Substitutions in a minibinder against a PLD phosphodiesterase domain-containing protein

The target, a PLD phosphodiesterase domain-containing protein, had this sequence: MGRKISIPKKRYIFHIMREKMLIENIMPELPDDNTVYKLVTHGGFSSIGFVKVVADKTRINNLTISSLRVGRKHLMVLDELYRRNKLKHVRFIVGSVVKNKCEQKYGYYDTLVEICKANNWEQVIRKNHSKLLLFDTDAGKYVLETSSNLNENPSIEQFSFEKSNELYNFYNKFLSEIFGGGEI

The starting minibinder had this sequence: NDEEILEKVEMVAEAMKQRFKKKDKSDEFFRELAEVAMEILAELRRAVKDEEAKKYIDRLYNYAEEVRREHQ

This is the structural model for those sequences.
């Protein structure tokens, strides 16, 4: 008599990509509860690609973005997804560079504030925040973790994307405290 | 800092293991993926200081080059 059945651990799907390759080609379906996508990328690959793929497959009810910056082009993509009813709410936690370059930073930040006001989205400025995206969608809760290992060499970045209520709730509890201090 | 570089190398190695064995993909798929692997490995090799790590990266690079050659 032998006991042979064990519950499989999460399956890790590893990929490598360079600029101009498309995430939808390596991730034709969103990961299930047992799958994690792990990517290493070369060149200016952006987390916005993941947002587009998720929005193509489901409706994003709440997107939390922790990032040093969110470029104007990325803001326009998010605004378009909102207008197409693929994305409802966004919470931004962006890096604090306001003190050192107010005018230049304010011009960038002004666009963020304008879009957040127009769409009834939230934004806060904080130091030393991690780079991650939290997706609350009709298809479940997803987490994108990304490396910020920019150095003097060409940018090699890594990404980890998974479906996980536990990981989402862990990060969301921490990040929501940042917003919970504000009643609005 | 070699530790962070080697982590990326291991991820590339695992990607190569998983992707180069797909049998329903075109020659162009394998050639392009091999080229991406070679590009990333070359950058990581230049950044790493440890000689054993360089030898490991060279082995991975050479395997990717062999795959590229097989798929012209």
């Amino acid at each position: 008599m032998g006991r042979k059945i064990s519950i499989p651990k999460k399956r890790y799907i590893f990929h490598i990509m360079r600029e101009k390759m498309l995430i939808e080609n390596i991730m034709p379906e969103l990961p299930d509860d047992n799958t994690v996508y792990k990517l290493v990328t070369h060149g200016g690959f952006s987390s916005i690609g993941f947002v587009k793929v998720v929005a193509d497959k489901t409706r994003i009810n709440n997107l939390t973005i922790s990032s040093l910056r969110v470029g104007r082009k990325h803001l326009m993509v998010l605004d378009e997804l909102y207008r197409r009813n693929k994305l409802k709410h966004v919470r931004f936690i962006v890096g604090s560079v306001v003190k050192n370059k107010c005018e230049q930073k304010y011009g960038y930040y002004d666009t963020l504030v304008e879009i957040c006001k127009a769409n009834n989205w939230e934004q806060v400025i904080r130091k030393n925040h991690s780079k991650l995206l939290l997706f609350d969608t009709d298809a479940g809760k997803y987490v994108l973790e990304t490396s910020s290992n920019l150095n003097e060499n060409p940018s090699i970045e890594q990404f980890s994307f998974e479906k996980s209520n536990e990981l989402y709730n862990f990060y969301n509890k921490f990040l929501s405290e940042i917003f919970g201090g504000g009643e609005i | 800092n070699d530790e962070e570089i080697l982590e990326k190398v291991e991820m590339v190695a695992e990607a190569m293991k998983q992707r180069f064995k797909k049998k329903d993909k075109s020659d162009e798929f394998f050639r392009e993926l091999a080229e991406v692997a070679m590009e990333i490995l070359a950058e990581l090799r230049r950044a790493v200081k440890d000689e054993e790590a360089k030898k490991y990266i060279d082995r991975l690079y050479n395997y990717a080059e062999e795959v590229r050659r097989e798929h012209q």

All structures and effects on binding described here were predicted by computation, and none was measured.

The first mutant, A15L+I40E+L44I, was a far poorer predicted binder than the starting design, which remained the current lead. Binder Ala15, in helix 1, had rested against target Phe14 and His15. In helix 2, binder Ile40 had met target Ile16, Val40, His42 and Ile156, and binder Leu44 had also touched that last residue. The mutant could not be placed reliably on the target. A carboxylate among largely nonpolar groups was a plausible cost, as was the added bulk at position 15, but their effects could not be separated.

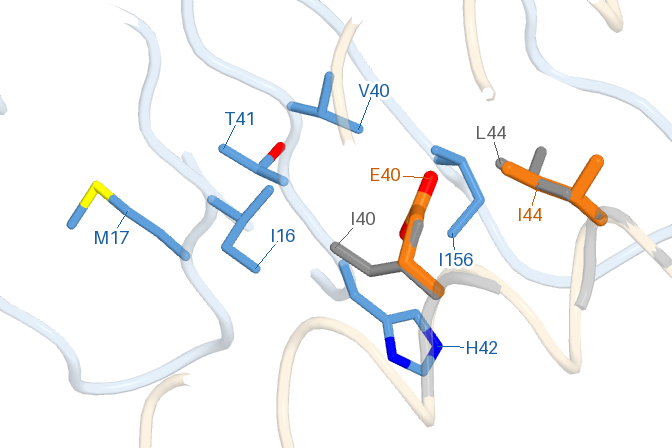
I40E and L44I are overlaid on the earlier pose, with old side chains in gray, new ones in orange, and target residues including Ile16, Val40, His42 and Ile156 in blue. Only one of the repeated predictions is pictured each time, with dashes for its possible hydrogen bonds; a bond that most other predictions lack is treated as absent in the text.

V12I+L33V+R46Q brought a large predicted loss. Binder Val12 had lain against target Ile16 and Val40, and binder Leu33 against target Ile16, while binder Arg46 had no lasting contact. No dependable binding mode emerged. Both aliphatic substitutions kept their hydrophobic character, so altered shape around target Ile16 may have been responsible, although an indirect effect of R46Q remained possible.

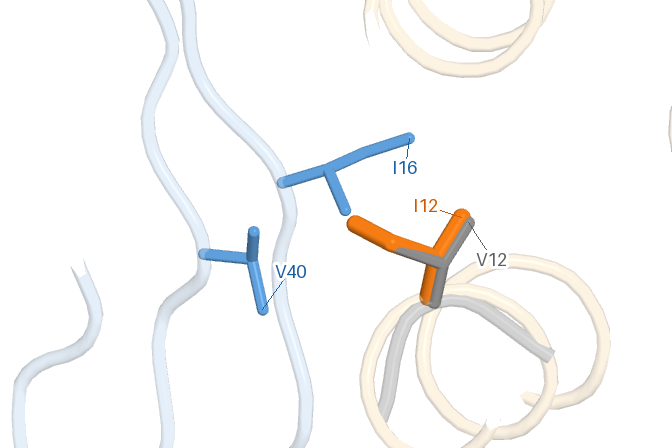
V12I is superimposed on the earlier pose beside target Ile16 and Val40.

A15G alone made a much poorer predicted binder. The substitution removed the methyl group that had faced target Phe14 and His15, and the arrangement of the complex became uncertain. Glycine both leaves a gap and favors a helix less than alanine does, and either property could have accounted for the result.

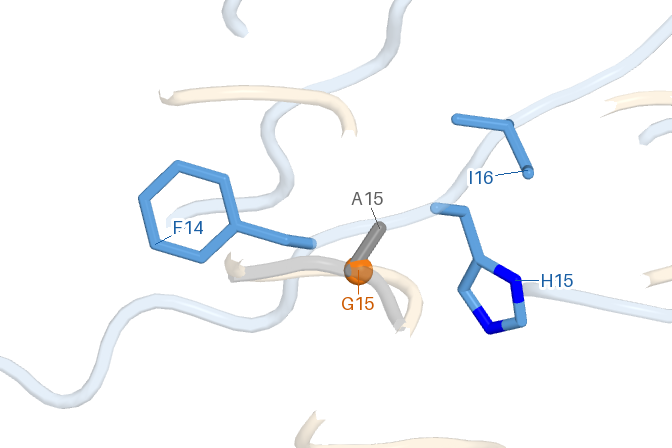
A15G is laid onto the earlier pose near target Phe14, His15 and Ile16.

With V12M, the predicted loss was large. The compact valine in helix 1 had contacted target Ile16 and Val40, whereas the methionine mutant had no well-defined placement. Since methionine is also nonpolar, its longer, unbranched side chain probably fitted poorly in the space that valine had filled.

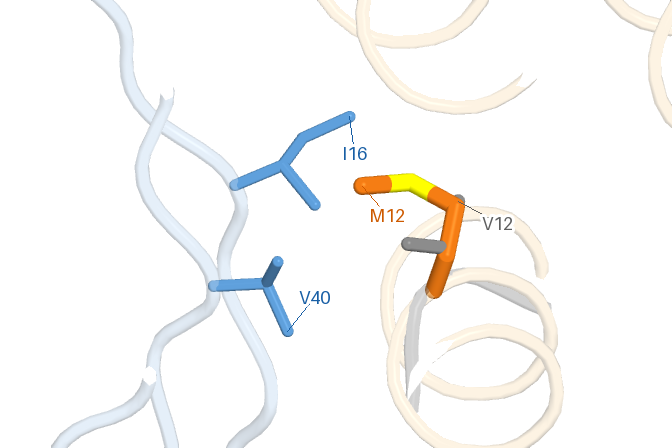
V12M is overlaid on the earlier pose with target Ile16 and Val40.

M11Y was a poorer predicted binder than the current lead. Binder Met11, in helix 1, had lain among target Phe14, Lys38, Val40 and Gln158. Tyrosine retained these neighbors and added target Leu39, so the contacts alone did not explain the loss. A rigid ring bearing a hydroxyl may have adapted less well to this part of the target's strands.

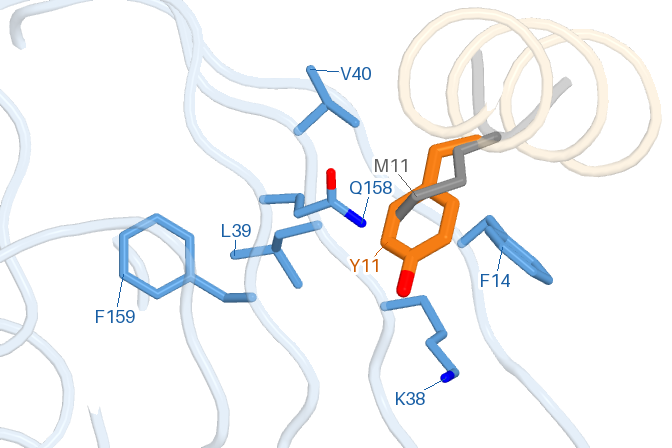
M11Y is shown among target Phe14, Lys38, Leu39, Val40 and Gln158.

A predicted loss also followed E14L. Both the original glutamate and the new leucine, in helix 1, leaned on target Phe14, leaving no evident structural cause. Offering the aromatic ring a more hydrophobic partner at this position was not enough to improve the design.

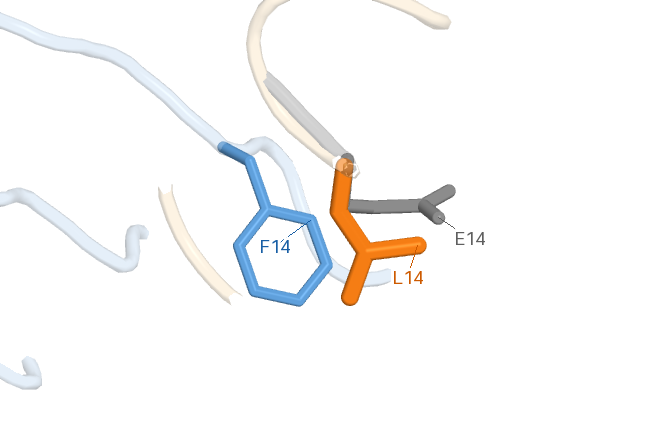
E14L is shown next to target Phe14.

I40V produced a large predicted loss. Binder Ile40 had reached target Ile16, Val40, His42 and Ile156, and with valine there the complex could no longer be modelled with confidence. Valine keeps the branching of isoleucine but has one carbon fewer, which suggested that this mostly hydrophobic patch needed the full reach of the original side chain.

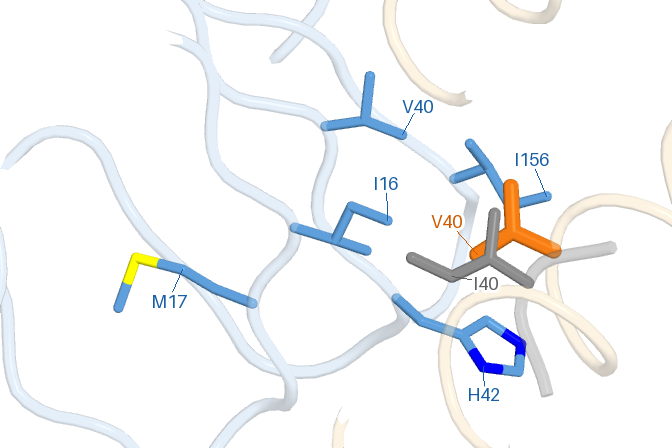
I40V is shown with target Ile16, Val40, His42 and Ile156.

The mutant E4D+E7M+V12I was a poorer predicted binder. Binder Glu4 had only grazed target Asn149, and aspartate made no persistent contact. Position 7 brushed target Gln158 before and after. Binder Ile12 still met target Ile16 and Val40, but in the other helix binder Ile40 parted from target Ile16, and binder Glu35 lost its salt bridge to target Arg18. The larger residue at position 12 may have displaced helix 2, though that substitution was not tested alone.

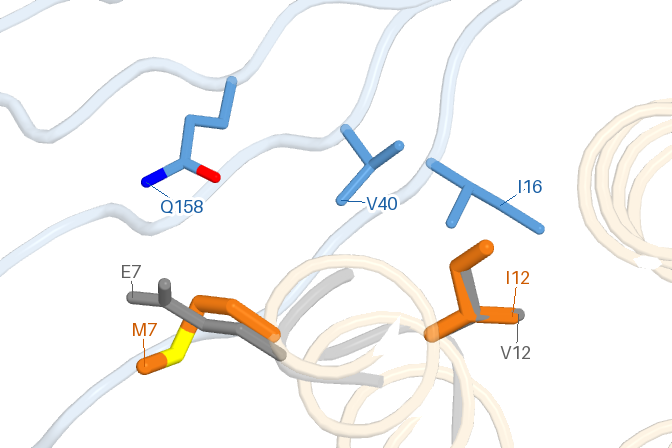
V12I and E7M appear with target Ile16, Val40 and Gln158.

V36L gave a far poorer predicted binder. Binder Val36, in helix 2, had sat along target Ile16, Met17 and Arg18, and the leucine mutant found no convincing position. Leucine generally suits a helix well, so crowding against the target strand was a likelier explanation than a weakened helix.

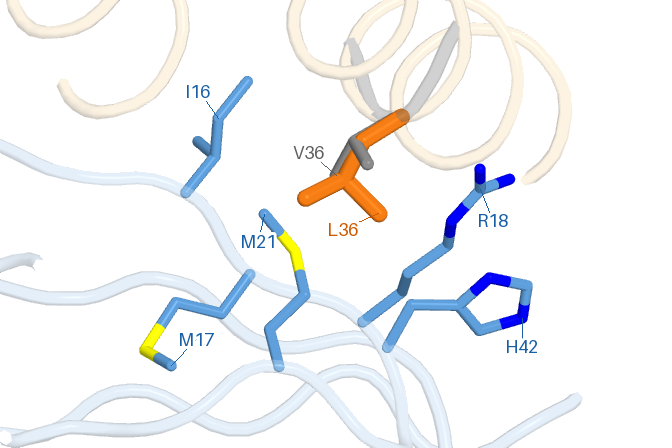
V36L is superimposed on the earlier pose near target Ile16, Met17, Arg18 and Met21.

E14Q+R19Q+L33Y gave a predicted gain and became the current lead, with all three substitutions carried forward. Binder Leu33 had simply touched target Ile16. Tyrosine kept that contact and added hydrogen bonds to target His15 and to the backbone of target Ile16. Binder Gln14 still lay against target Phe14, while binder Gln19, like the arginine before it, hydrogen-bonded to the backbone of target Phe14 and contacted target His15. Tyrosine's combination of a nonpolar ring and a hydroxyl able to reach the strand offered the most visible explanation, but the gain could be assigned only to the three substitutions together.

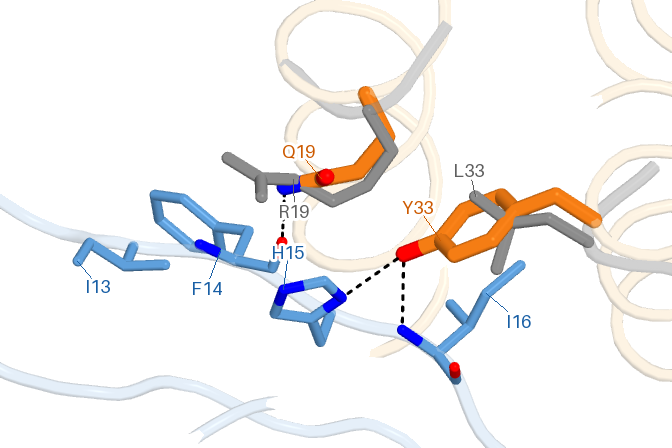
R19Q and L33Y are shown along target Ile13, Phe14, His15 and Ile16.

Against this new lead, Q19D+E32D+Y33F showed a large predicted loss. Phenylalanine lacked the hydroxyl through which binder Tyr33 had bonded to target His15 and Ile16. Aspartate at position 19 was shorter than glutamine and lacked the amide that had engaged the backbone of target Phe14, and E32D shortened a side chain that had touched target Met21. Losing hydrogen bonds to the strand was a reasonable explanation, but there was no reliable model of the complex to check it against.

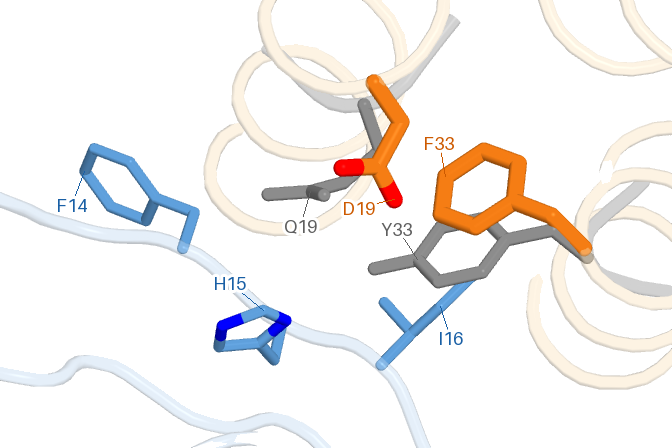
Y33F and Q19D appear beside target Phe14, His15 and Ile16.

M11I was a better predicted binder, and the substitution was added to the current lead. Isoleucine preserved the contacts of methionine with target Phe14, Lys38, Val40 and Gln158 and also reached target Leu39. Nearby, binder Lys8 gained contact with target Val40. Tyrosine at position 11 had also reached target Leu39 in a poorer predicted binder, so that contact was unlikely to be the whole reason. The compact, branched isoleucine may instead have seated helix 1 more snugly.

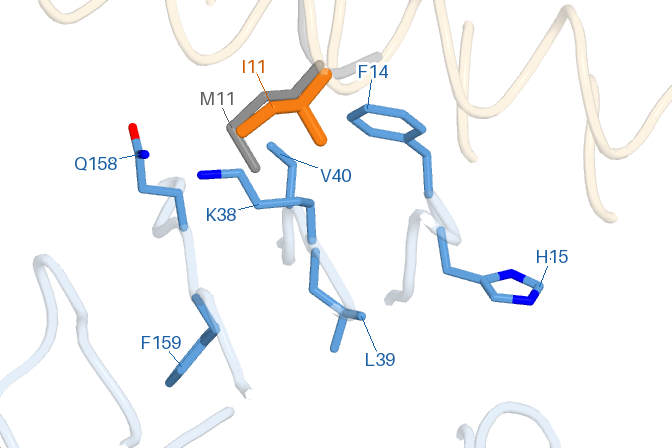
M11I is shown among target Phe14, Lys38, Leu39, Val40 and Gln158.

A large predicted loss accompanied Q18W+I40Y+L44F. Binder Gln18 had hydrogen-bonded to the backbone of target Tyr12 and Phe14, while binder Ile40 and Leu44 had converged on target Ile156. With aromatic residues at all three positions, the binding geometry was unresolved. The rings may have overfilled the interface, and tryptophan could not offer glutamine's paired donor and acceptor.

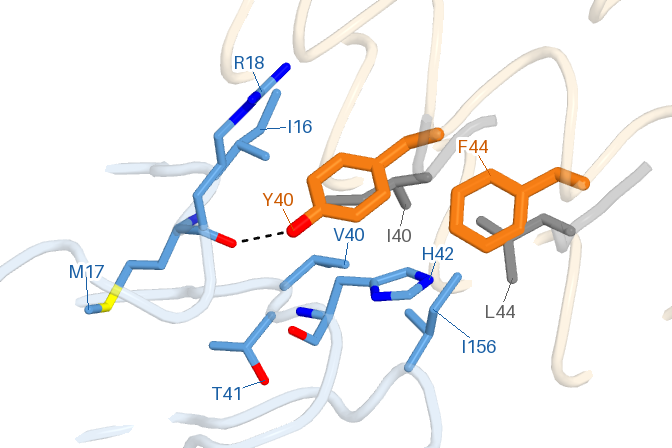
I40Y and L44F are shown with target Ile16, Val40, His42 and Ile156.

Q18V by itself yielded a much poorer predicted binder. Valine made no lasting contact with the target, giving up both the backbone hydrogen bonds to target Tyr12 and Phe14 and the packing against the latter. The neighboring binder Gln19 also lost its hydrogen bond to target Phe14 and its contact with target His15. The long amide side chain at position 18 thus appeared to hold this end of helix 1 against the strand.

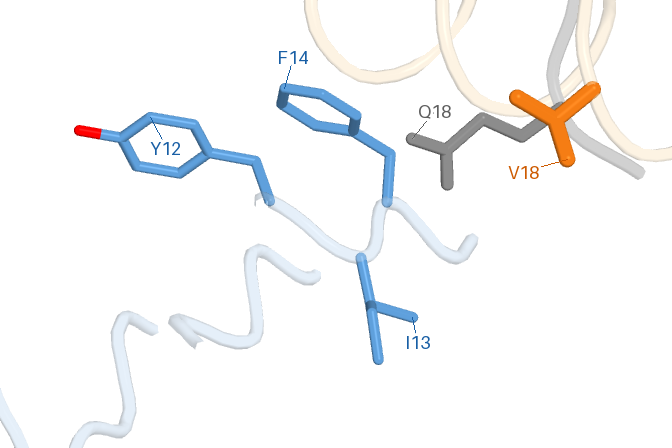
Q18V is shown beside target Tyr12, Ile13 and Phe14.

Q14N+V36A+L44V resulted in a predicted loss. Binder Asn14 and Val44 kept the contacts with target Phe14 and Ile156, respectively. Binder Val36 had spanned target Ile16, Met17, Arg18 and Met21, of which alanine reached only Arg18. Binder Ala15 gained contact with target Ile16, but binder Glu7 lost a hydrogen bond to target Gln158, and binder Glu35 its salt bridge to target Arg18. Taken with V36L, this suggested that valine was near the preferred size at position 36, although the other two shortened side chains may have contributed.

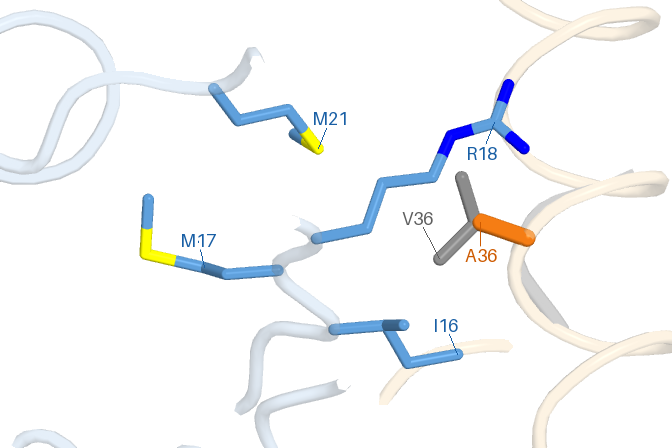
V36A appears with target Ile16, Met17, Arg18 and Met21.

The combination Q14M+Q18M+Y33E was a far poorer predicted binder. Both methionines lay against target Phe14, but binder Met18 made none of glutamine's hydrogen bonds to the target backbone. Binder Glu33 scarcely reached target Ile16 and did not reproduce the hydrogen bonds of tyrosine. Binder Gln19 also separated from target His15, and binder Glu39 lost its salt bridge to target Arg18. Nonpolar contact apparently could not make up for the missing polar interactions.

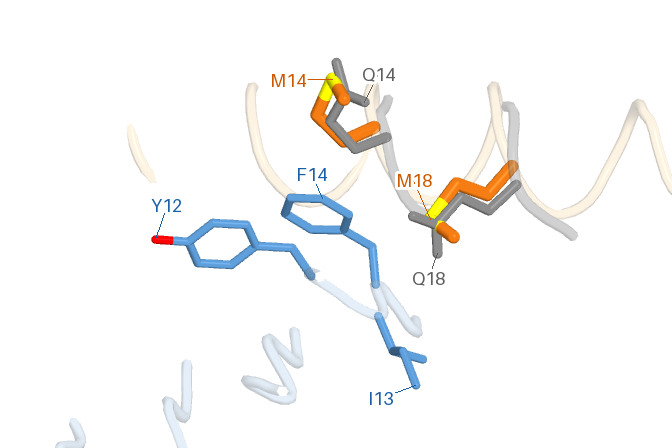
Q18M and Q14M are shown near target Tyr12, Ile13 and Phe14.

For K8D+V36K+E39W, a large loss was predicted. Binder Lys8 had stretched across target Val40, Ile156 and Gln158, a role for which the short aspartate seemed ill suited. V36K introduced a long, positive side chain where valine had adjoined target Arg18. E39W removed the carboxylate that had paired with that arginine and hydrogen-bonded to target His42. Any of these could have been harmful, and the mutant's placement was too uncertain to distinguish among them.

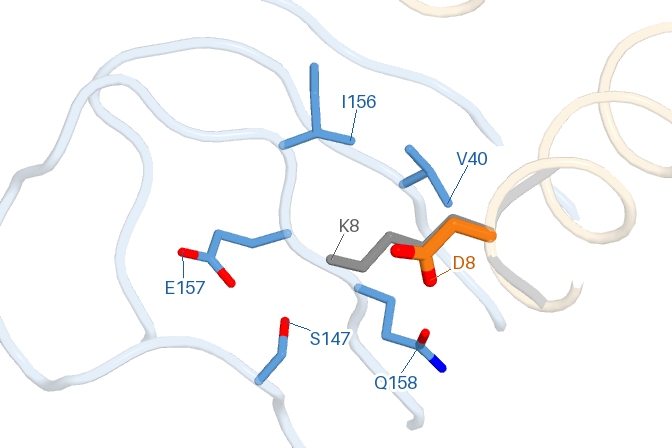
K8D is laid onto the earlier pose near target Val40, Ile156 and Gln158.

I11M+A15G+Y33L was a much poorer predicted binder than the current lead. The restored binder Met11 kept most of isoleucine's neighbors but missed target Phe14, and binder Gly15 only skimmed target Phe14 and Ile16. The restored binder Leu33 touched target Ile16 without forming hydrogen bonds. Binder Lys8 also lost contact with target Val40, and binder Ile40 with target Ile16. The result agreed with that of A15G alone, though the two reversions probably shared in the loss.

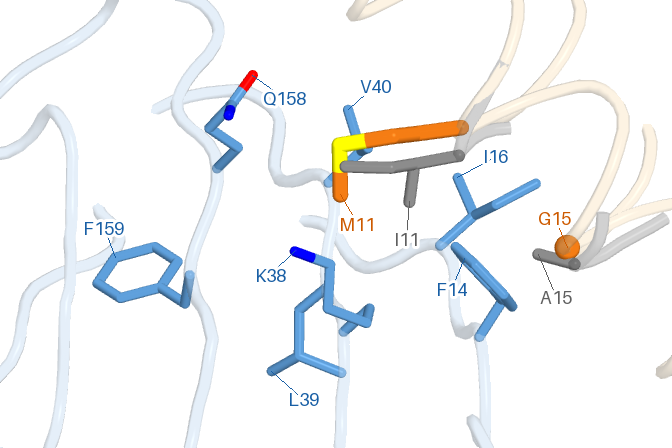
I11M and A15G are shown with target Phe14, Ile16, Lys38, Val40 and Gln158.

The best design overall carried M11I+E14Q+R19Q+L33Y. It was a better predicted binder than the starting design, and its interface was modelled with confidence.

Its sequence was: NDEEILEKVEIVAQAMKQQFKKKDKSDEFFREYAEVAMEILAELRRAVKDEEAKKYIDRLYNYAEEVRREHQ

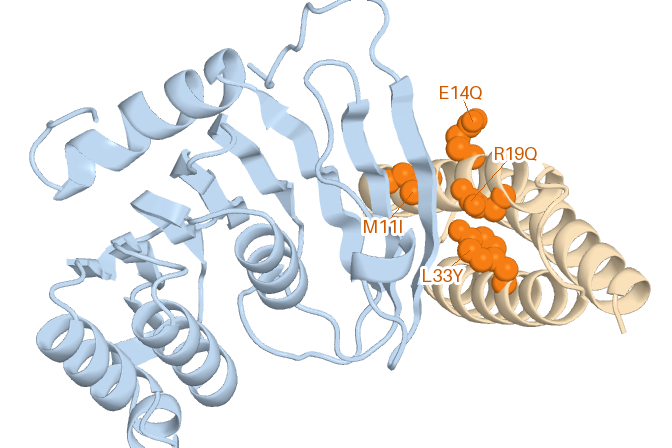
The whole final complex is shown with the target in pale blue, the binder in pale orange, and the side chains changed by M11I+E14Q+R19Q+L33Y as orange spheres.

The predictions favored a binder that covered the target's strands around Phe14, Ile16, Val40 and Ile156 with closely sized nonpolar side chains. On the binder these were Ile11, Val12 and Ala15 in helix 1, and Val36 and Ile40 in helix 2, with Leu44 alongside. Hydrophobicity alone was insufficient: tyrosine at position 11, methionine at 12, glycine at 15, leucine at 36 and valine at 40 each caused a predicted loss on its own.

Beside this core, the predictions favored side chains able to hydrogen-bond to the target backbone from Tyr12 to Ile16. The clearest case was binder Gln18, while binder Gln19 and Tyr33 were supported as part of a group with Gln14. The favored design also kept binder Glu35 and Glu39 opposite target Arg18, and the long binder Lys8 over target Ile156 and Gln158, although none of these was tested singly. The predictions argued against exchanging the hydrogen-bonding groups for nonpolar ones, against leucine at binder position 14 and, on the evidence of combined substitutions, against a charge at binder position 36 or 40 or bulky rings at 40 and 44.